Swaps in a minibinder against a Phycisphaerae STAS domain-containing protein

The target is a STAS domain-containing protein from Phycisphaerae.

Target sequence: MQPDSTGQSMFVTPRVEGRCLTLRLRGPSINERESFIITTEAAKSIEAADDVCAFLVLDMQEISFISSMGIGMLLDLRKRATARKMKIVLANVGDQLNTLLSIVKLEKLLSVCNSERDLKRALR

Starting binder sequence: MKKIFEFSKDHRIFLLKLKNLLEKNPKAIKTRKDYLKKVDNLDDDEFEEEIYKFLRKMAKIMKQ

The two are predicted to dock like this:
Amino acid sequence: MQPDSTGQSMFVTPRVEGRCLTLRLRGPSINERESFIITTEAAKSIEAADDVCAFLVLDMQEISFISSMGIGMLLDLRKRATARKMKIVLANVGDQLNTLLSIVKLEKLLSVCNSERDLKRALR
Amino acid sequence: MKKIFEFSKDHRIFLLKLKNLLEKNPKAIKTRKDYLKKVDNLDDDEFEEEIYKFLRKMAKIMKQ
Repeated sequence: MQPDSTGQSMFVTPRVEGRCLTLRLRGPSINERESFIITTEAAKSIEAADDVCAFLVLDMQEISFISSMGIGMLLDLRKRATARKMKIVLANVGDQLNTLLSIVKLEKLLSVCNSERDLKRALR
Repeated sequence: MKKIFEFSKDHRIFLLKLKNLLEKNPKAIKTRKDYLKKVDNLDDDEFEEEIYKFLRKMAKIMKQ
């Protein structure tokens, strides 16, 4: 967390390390309201990222569930990352969320990494 | 998108019902099988639209 005095983000905690922009999404659920706020805050971070950033990492550690609006959010963030020539990666995806992604085959569009080994491999 | 989750206030319950439906209901199983064949060759925007169509079909089966 790196909040200003009163302007703290309740939903997105950004961090830049090397070529990765990592956004920790605050949970436990991403419903309609959270989806709009996360999209707005994440878009600011994506647009402000240094051109050397090649990866957008969504840290899903706190997220146990997303709605259909949350699916739309993930795809919107993928489109925004692609526009900045960044590859999107979902990290620390829990079992329930992973089940939803698998049911609809979203892993086809979104790289899902649930270990440090998988993440290091995806970030190449 | 909103309509998929209007019949359940707890989205975790929706996922559990969806998982159970896909284990036991022949219509749901066939619907997902057809969905998977359809999405293999779609671009991203077409794929996204098919996801919502699929989830709506599952929600309908879930009600009756």

Every structure and binding effect described here is predicted by computation, not measured.

Trial 1. R12D replaces the binder's loop residue Arg12, which only grazes the target's Phe65 and Gln96. Predicted affinity rises, and the swap is kept. The binder settles into a new position, with Asp12 against the target's Asn31. Binder Leu15 leaves the target's Gln96 for Ile66 and Ile71, and binder Phe14 reaches the target's Ser68. A shorter side chain probably lets this loop fit more closely.

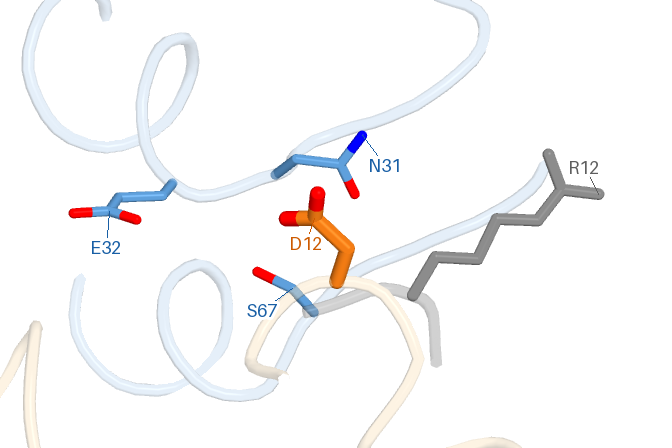
R12D near the target's Asn31, Glu32 and Ser67, with the old binder overlaid on the new pose, the old side chain gray, the new one orange and target residues blue. Dashes in these pictures mark polar contacts in a single prediction; some don't hold up in repeat predictions, and the text doesn't count them.

Trial 2. F47K changes Phe47 in the binder's fourth helix, where it lies against the target's Lys105, Lys108 and Leu109. The design ranks far lower, and the swap is dropped. Lys47 retains only Leu109, and the binder moves. The ring likely supplies a broad nonpolar surface for the leucine and the hydrocarbon stems of the lysines, which a flexible, charged side chain cannot match.

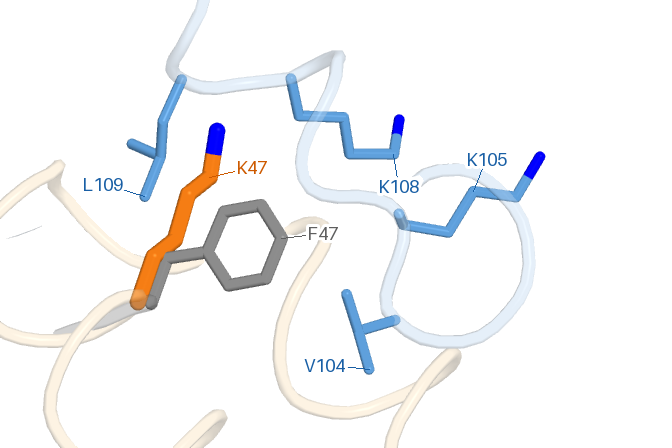
F47K beside the target's Val104, Lys105, Lys108 and Leu109.

Trial 3. Y52L alters another residue of the fourth helix, Tyr52, which rests on the target's Leu75. The swap is computed to be unfavorable and is discarded. Leu52 finds no lasting partner, and binder Leu15 loses the target's Ile71. Leucine is hydrophobic but seems too short to span the gap that tyrosine crosses.

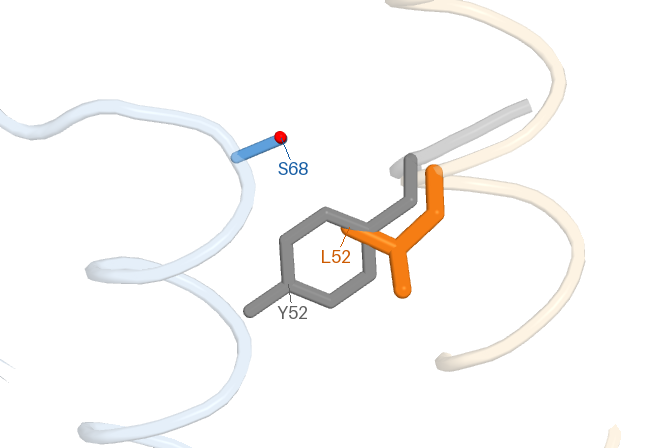
Y52L near the target's Ser68, with the old binder overlaid on the new pose.

Trial 4. I13V shortens the binder's loop residue Ile13, which just brushes the target's Phe65. Predicted affinity is essentially unchanged, so Ile13 stays. Val13 makes no consistent contact with the target, suggesting that the missing methyl group contributes little.

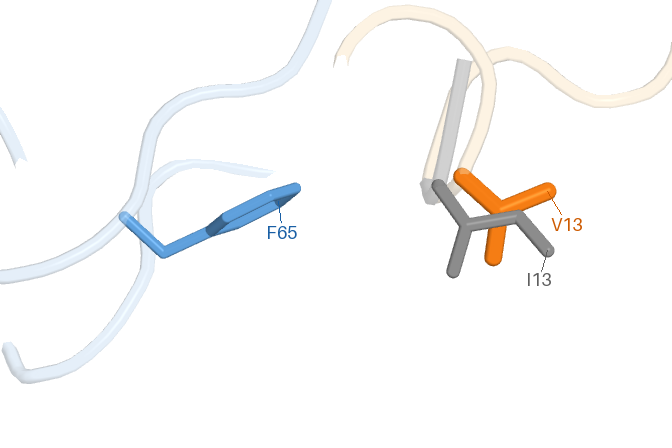
I13V near the target's Phe65.

Trial 5. E48R+L55V changes two residues in the binder's fourth helix. Glu48 lies against the target's Leu75 and forms salt bridges with Arg78 and Lys79, while Leu55 touches the target's Val104. This design is expected to be a weaker binder and is set aside. The binder shifts, the salt bridges disappear, and both new side chains only skim the target. Placing a positive charge near basic residues and shrinking a hydrophobic contact could each be costly, and this trial cannot separate them.

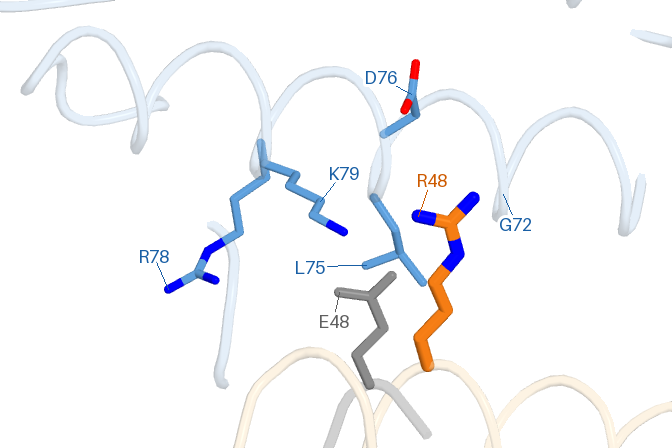
E48R beside the target's Gly72, Leu75, Asp76, Arg78 and Lys79.

Trial 6. I4F+E48G pairs a swap at Ile4, which sits in the binder's first helix without a regular target partner, with removal of the salt-bridging Glu48 side chain. The pair ranks lower and is not kept. In the repositioned binder, Phe4 reaches the target's Gly72, but Gly48 cannot pair with Arg78 or Lys79 and may also loosen its helix. Both trials that remove Glu48 fare worse, which hints that the acid matters, although neither tests it alone.

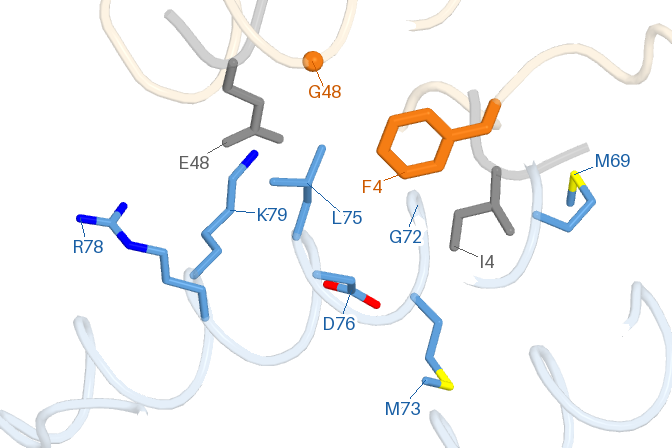
I4F+E48G with the target's Met69, Gly72, Leu75, Arg78 and Lys79.

Trial 7. D12G removes the side chain of binder Asp12, which touches the target's Asn31. The computed effect is neutral, and Asp12 remains. Gly12 has only faint contact with the target's Asn31, Phe65 and Ser67. Since glycine does about as well as aspartate here, the gain in trial 1 may owe more to removing the long arginine than to adding an acid.

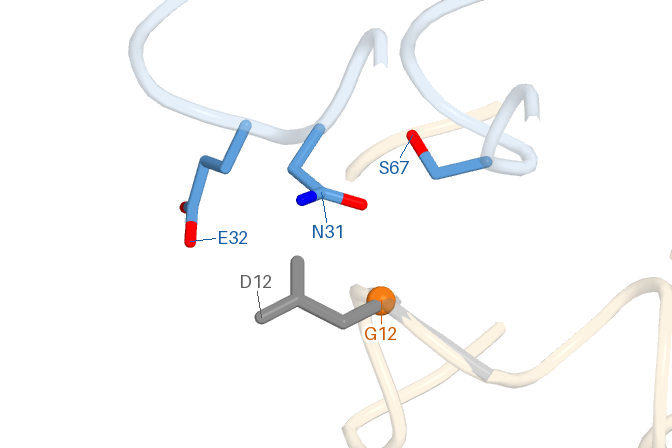
D12G near the target's Asn31, Glu32 and Ser67.

Trial 8. I13V+L42V trims two binder loop residues: Ile13, at the edge of the target's Phe65, and Leu42, at the edge of its Lys108. The design ranks about level with the best design so far and is not adopted. Val13 has no stable partner, Val42 remains marginal, and binder His11 gains a hydrogen bond to the target's Ser68. Both trimmed side chains appear peripheral to the interface.

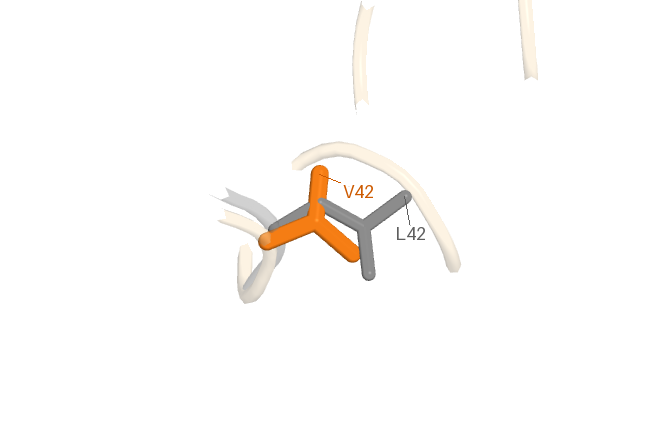
L42V, with no target residue close enough to be drawn.

Trial 9. L16E puts an acid in the binder's second helix, where Leu16 lightly touches the target's Phe65 and Leu100. The swap is computed to be favorable and joins R12D in the best design so far. Glu16 rests against Phe65, while binder Asp12 trades its contact with the target's Asn31 for hydrogen bonds to Ser67 and Ser68. Glu16 forms no salt bridge, so the benefit may be indirect, coming from a better seating of the neighboring loop.

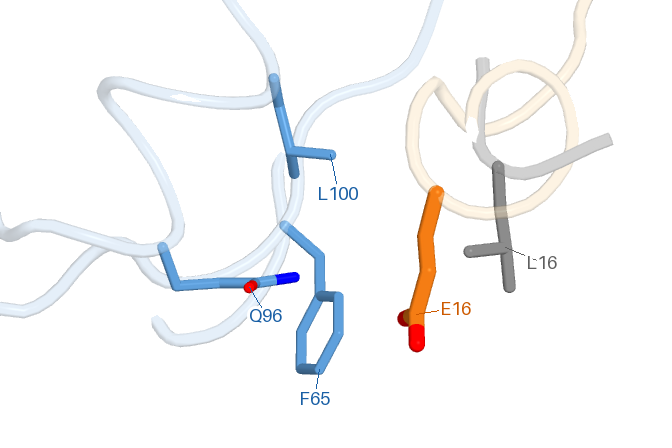
L16E beside the target's Phe65, Gln96 and Leu100.

Trial 10. D12Q replaces binder Asp12, which now hydrogen bonds to the target's Ser67 and Ser68 and to the backbone of its Glu32, Ser68 and Met69. Predicted affinity falls sharply, and the swap is rejected. The binder moves, leaving Gln12 hardly in contact with the target's Gln96, and binder Ile13 loses its backbone hydrogen bonds to the target's Ser68. Ser68 and Met69 begin a target helix, where a short carboxylate is well suited to exposed backbone NH groups. The longer, neutral glutamine probably cannot fit the same way.

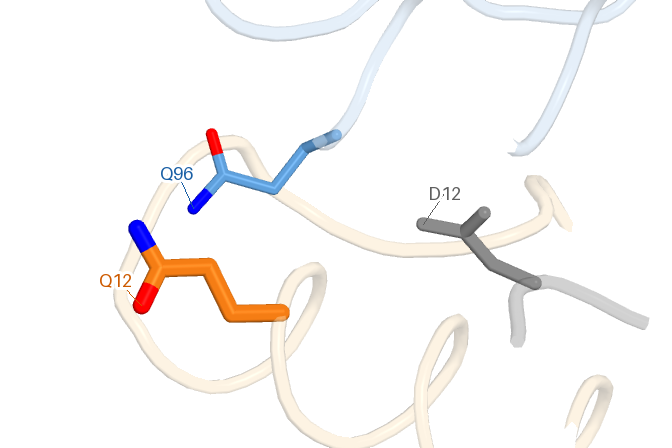
D12Q near the target's Gln96, with the old binder overlaid on the new pose.

Trial 11. I4Y enlarges binder Ile4, which in the best design so far touches the target's Gly72. The ranking hardly moves, and Ile4 is retained. Tyr4 hydrogen bonds to the target's Thr39 and spreads across Met69, Gly72, Met73 and Asp76. Binder Lys2 also comes close to the target's Arg80, and repulsion between them may offset the gain. A wider contact does not by itself raise predicted affinity.

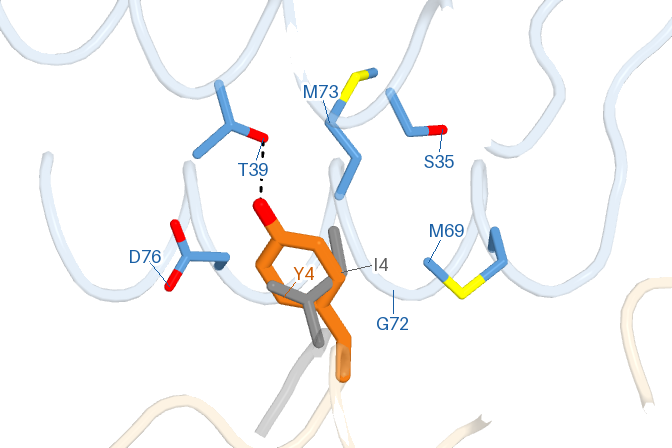
I4Y among the target's Thr39, Met69, Gly72, Met73 and Asp76.

Trial 12. F5H+F7S replaces two phenylalanines in the binder's first helix, neither of which has a persistent contact with the target. The result is expected to be a much weaker binder, and both swaps are dropped. His5 has no regular partner, and Ser7 only grazes the target's Asn31. The binder shifts, and its Asp12 loses hydrogen bonds to the target's Glu32, Ser67 and Ser68. Direct contacts at the swapped positions do not explain this, but one or both rings may support the binder's own fold.

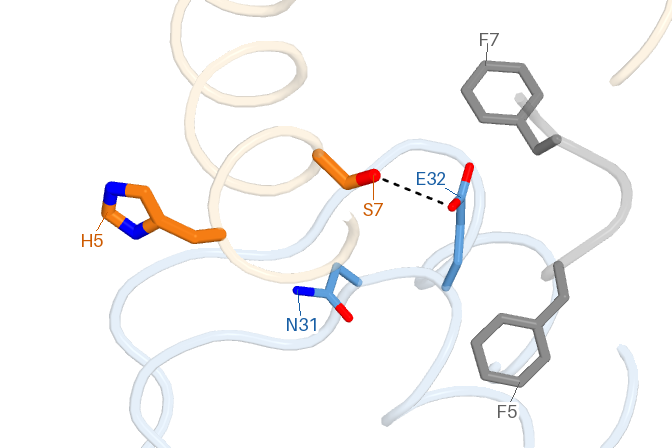
F5H+F7S near the target's Asn31 and Glu32, with the old binder overlaid on the new pose.

Trial 13. F5Q changes binder Phe5 alone, again starting from no lasting target contact. Predicted affinity holds steady, and the swap is not carried forward. Gln5 likewise stays clear of the target. That this position accepts a polar residue points toward F7S as the larger problem in trial 12, though glutamine is not histidine and F7S is not tested alone.

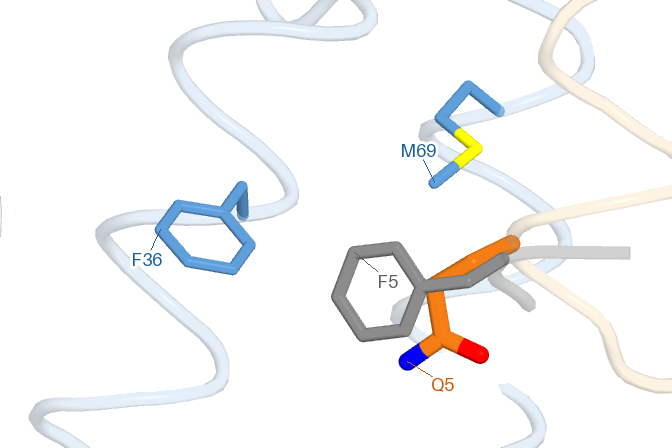
F5Q near the target's Phe36 and Met69.

Trial 14. L15M alters Leu15 in the binder's second helix. This residue nestles among the target's Ile66, Ser67, Ile71 and Leu100, and shares a backbone hydrogen bond with Ile66. The design ranks lower, so Leu15 stays. Met15 touches only the target's Ser67 and Ser68, and binder Asp12 loses hydrogen bonds to those serines. Branched leucine seems to fill this hydrophobic patch better than linear methionine, and may thereby hold the adjacent loop in place.

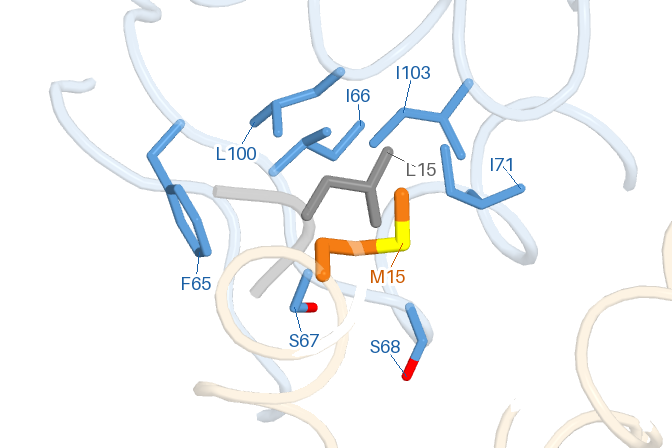
L15M among the target's Ile66, Ser67, Ser68, Ile71 and Leu100.

Trial 15. K19I+R32E changes the binder's second and third helices. Lys19 lies along the target's Thr99 and Leu100, while Arg32 touches the target's Ile103 and hydrogen bonds to the backbone of Ser102 and Ile103. The combination is computed to be strongly unfavorable and is discarded. Ile19 keeps only Thr99, and the binder's new Glu32 scarcely reaches Ile103. Glutamate cannot donate hydrogen bonds to backbone carbonyls as arginine can, which is a plausible cause, but the lost Leu100 contact may also count.

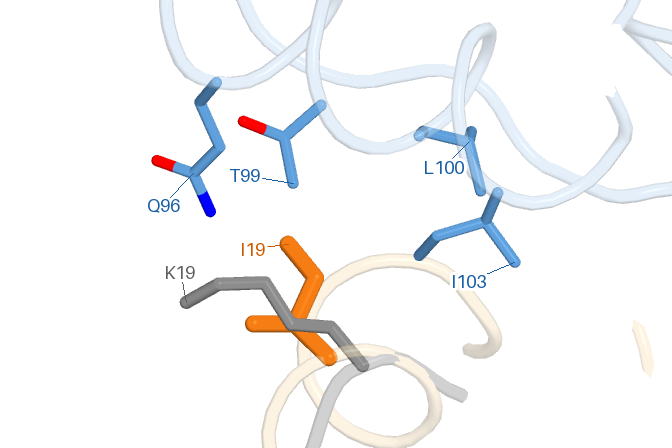
K19I beside the target's Gln96, Thr99, Leu100 and Ile103.

Trial 16. D12L puts a hydrophobic residue in place of binder Asp12, the hydrogen bond partner of the target's Glu32, Ser67, Ser68 and Met69. Predicted affinity falls, and Asp12 is kept. The binder changes position, Leu12 lands on the target's Gln96, and binder Ile13 again lets go of the target's Ser68. Leucine is close to aspartate in shape, but its side chain cannot hydrogen bond. Together with the arginine, glutamine and glycine results, this suggests a tight, polar site.

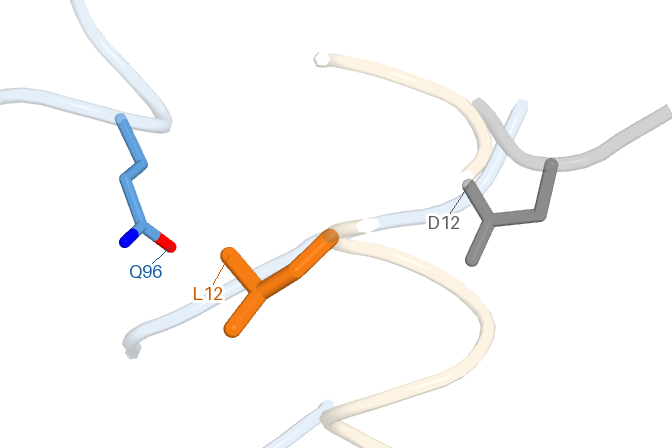
D12L near the target's Gln96, with the old binder overlaid on the new pose.

Trial 17. F47D introduces an acid at binder Phe47, whose ring lies against the target's Lys105, Lys108 and Leu109. The design ranks far below the best design so far and is set aside. Asp47 touches only Leu109 and forms no salt bridge with either lysine, while the distant binder Asp12 loses hydrogen bonds. Both charges fare badly at position 47, so the site probably depends on a large nonpolar surface more than on charge pairing.

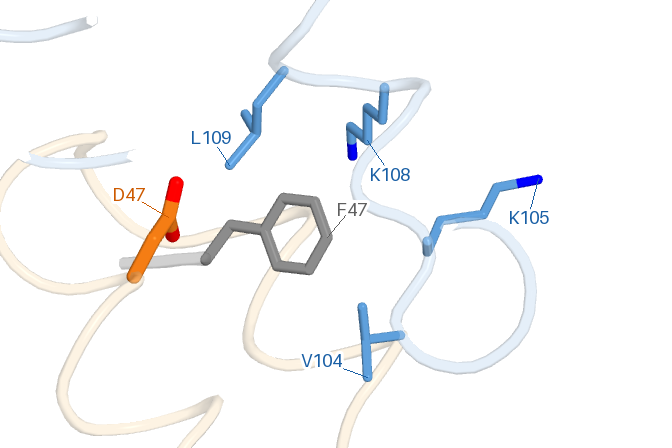
F47D beside the target's Val104, Lys105, Lys108 and Leu109.

Trial 18. Y52L is tried again, now with Glu16 in the binder and with Tyr52 covering the target's Gly72 and Leu75. The expected result is a far weaker binder, and Tyr52 stays. Leu52 only brushes Leu75, the binder shifts, and its Asp12 loses hydrogen bonds to the target's Glu32, Ser67 and Ser68. The penalty exceeds that in trial 3, perhaps because the loop's hydrogen bonds rely on a seating that the ring helps maintain.

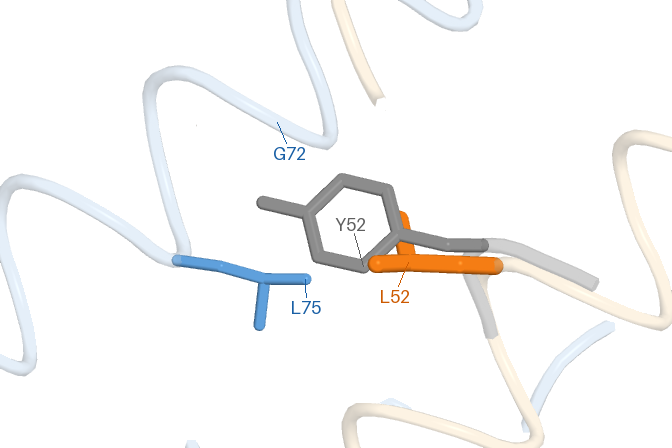
Y52L beside the target's Gly72 and Leu75.

Trial 19. S8L+F14K changes the binder's first helix and the loop after it. Ser8 has no consistent target contact, whereas Phe14 touches the target's Ser29, Asn31, Phe65, Ile66 and Ser67. Predicted affinity rises, and both swaps are kept. Leu8 settles against the target's Ser68 and Met69, while Lys14 makes only light contact. Binder Phe5 also reaches the target's Met69, and binder Leu18 regains the target's Ile103. The new hydrophobic cover over Met69 may outweigh the lost ring contacts, but neither swap can be credited alone.

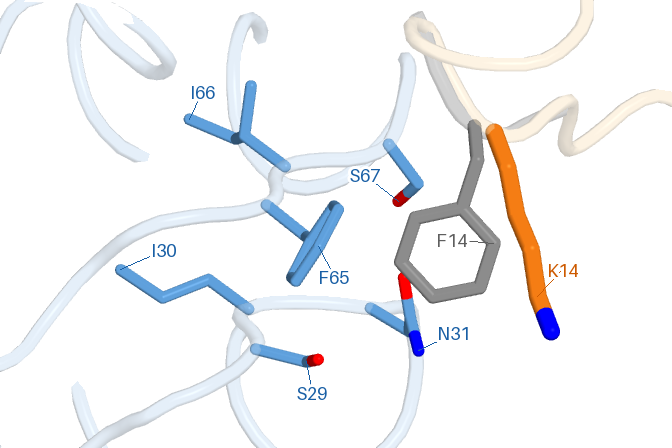
F14K near the target's Ser29, Asn31, Phe65, Ile66 and Ser67.

The best design overall carries S8L+R12D+F14K+L16E. It ranks far higher than the starting binder, and its interface is predicted with confidence.

Final binder sequence: MKKIFEFLKDHDIKLEKLKNLLEKNPKAIKTRKDYLKKVDNLDDDEFEEEIYKFLRKMAKIMKQ

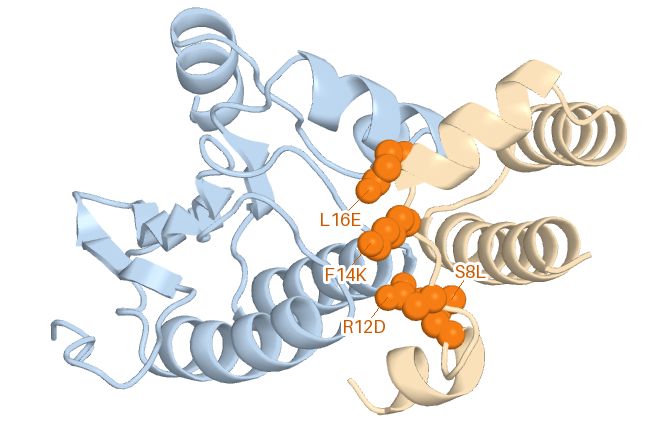
The whole final complex, with the target pale blue, the binder pale orange and the side chains that differ from the start shown as orange spheres.

For this target, the predictions favor a binder that combines a closely fitted polar loop with well-shaped hydrophobic contacts. Once Glu16 is present, binder position 12 favors aspartate, which hydrogen bonds around the target's Ser67 to Met69, over glutamine or leucine. Position 15 favors leucine against the target's Ile66, Ile71 and Leu100. Aromatic rings are preferred at position 47, against the target's Lys105, Lys108 and Leu109, and at position 52, against its Leu75.

Evidence from paired swaps is less certain. It supports an acid at binder position 48 facing the target's Arg78 and Lys79, arginine at 32 for the target backbone at Ser102 and Ile103, and keeping Phe7, Lys19 and Leu55. It also favors Leu8, over the target's Met69, together with Lys14. The swaps tried at binder positions 13 and 42, along with I4Y and F5Q, make little difference. The predictions argue against bulky residues at 12, methionine at 15, either charge at 47 and shortening Tyr52 to leucine.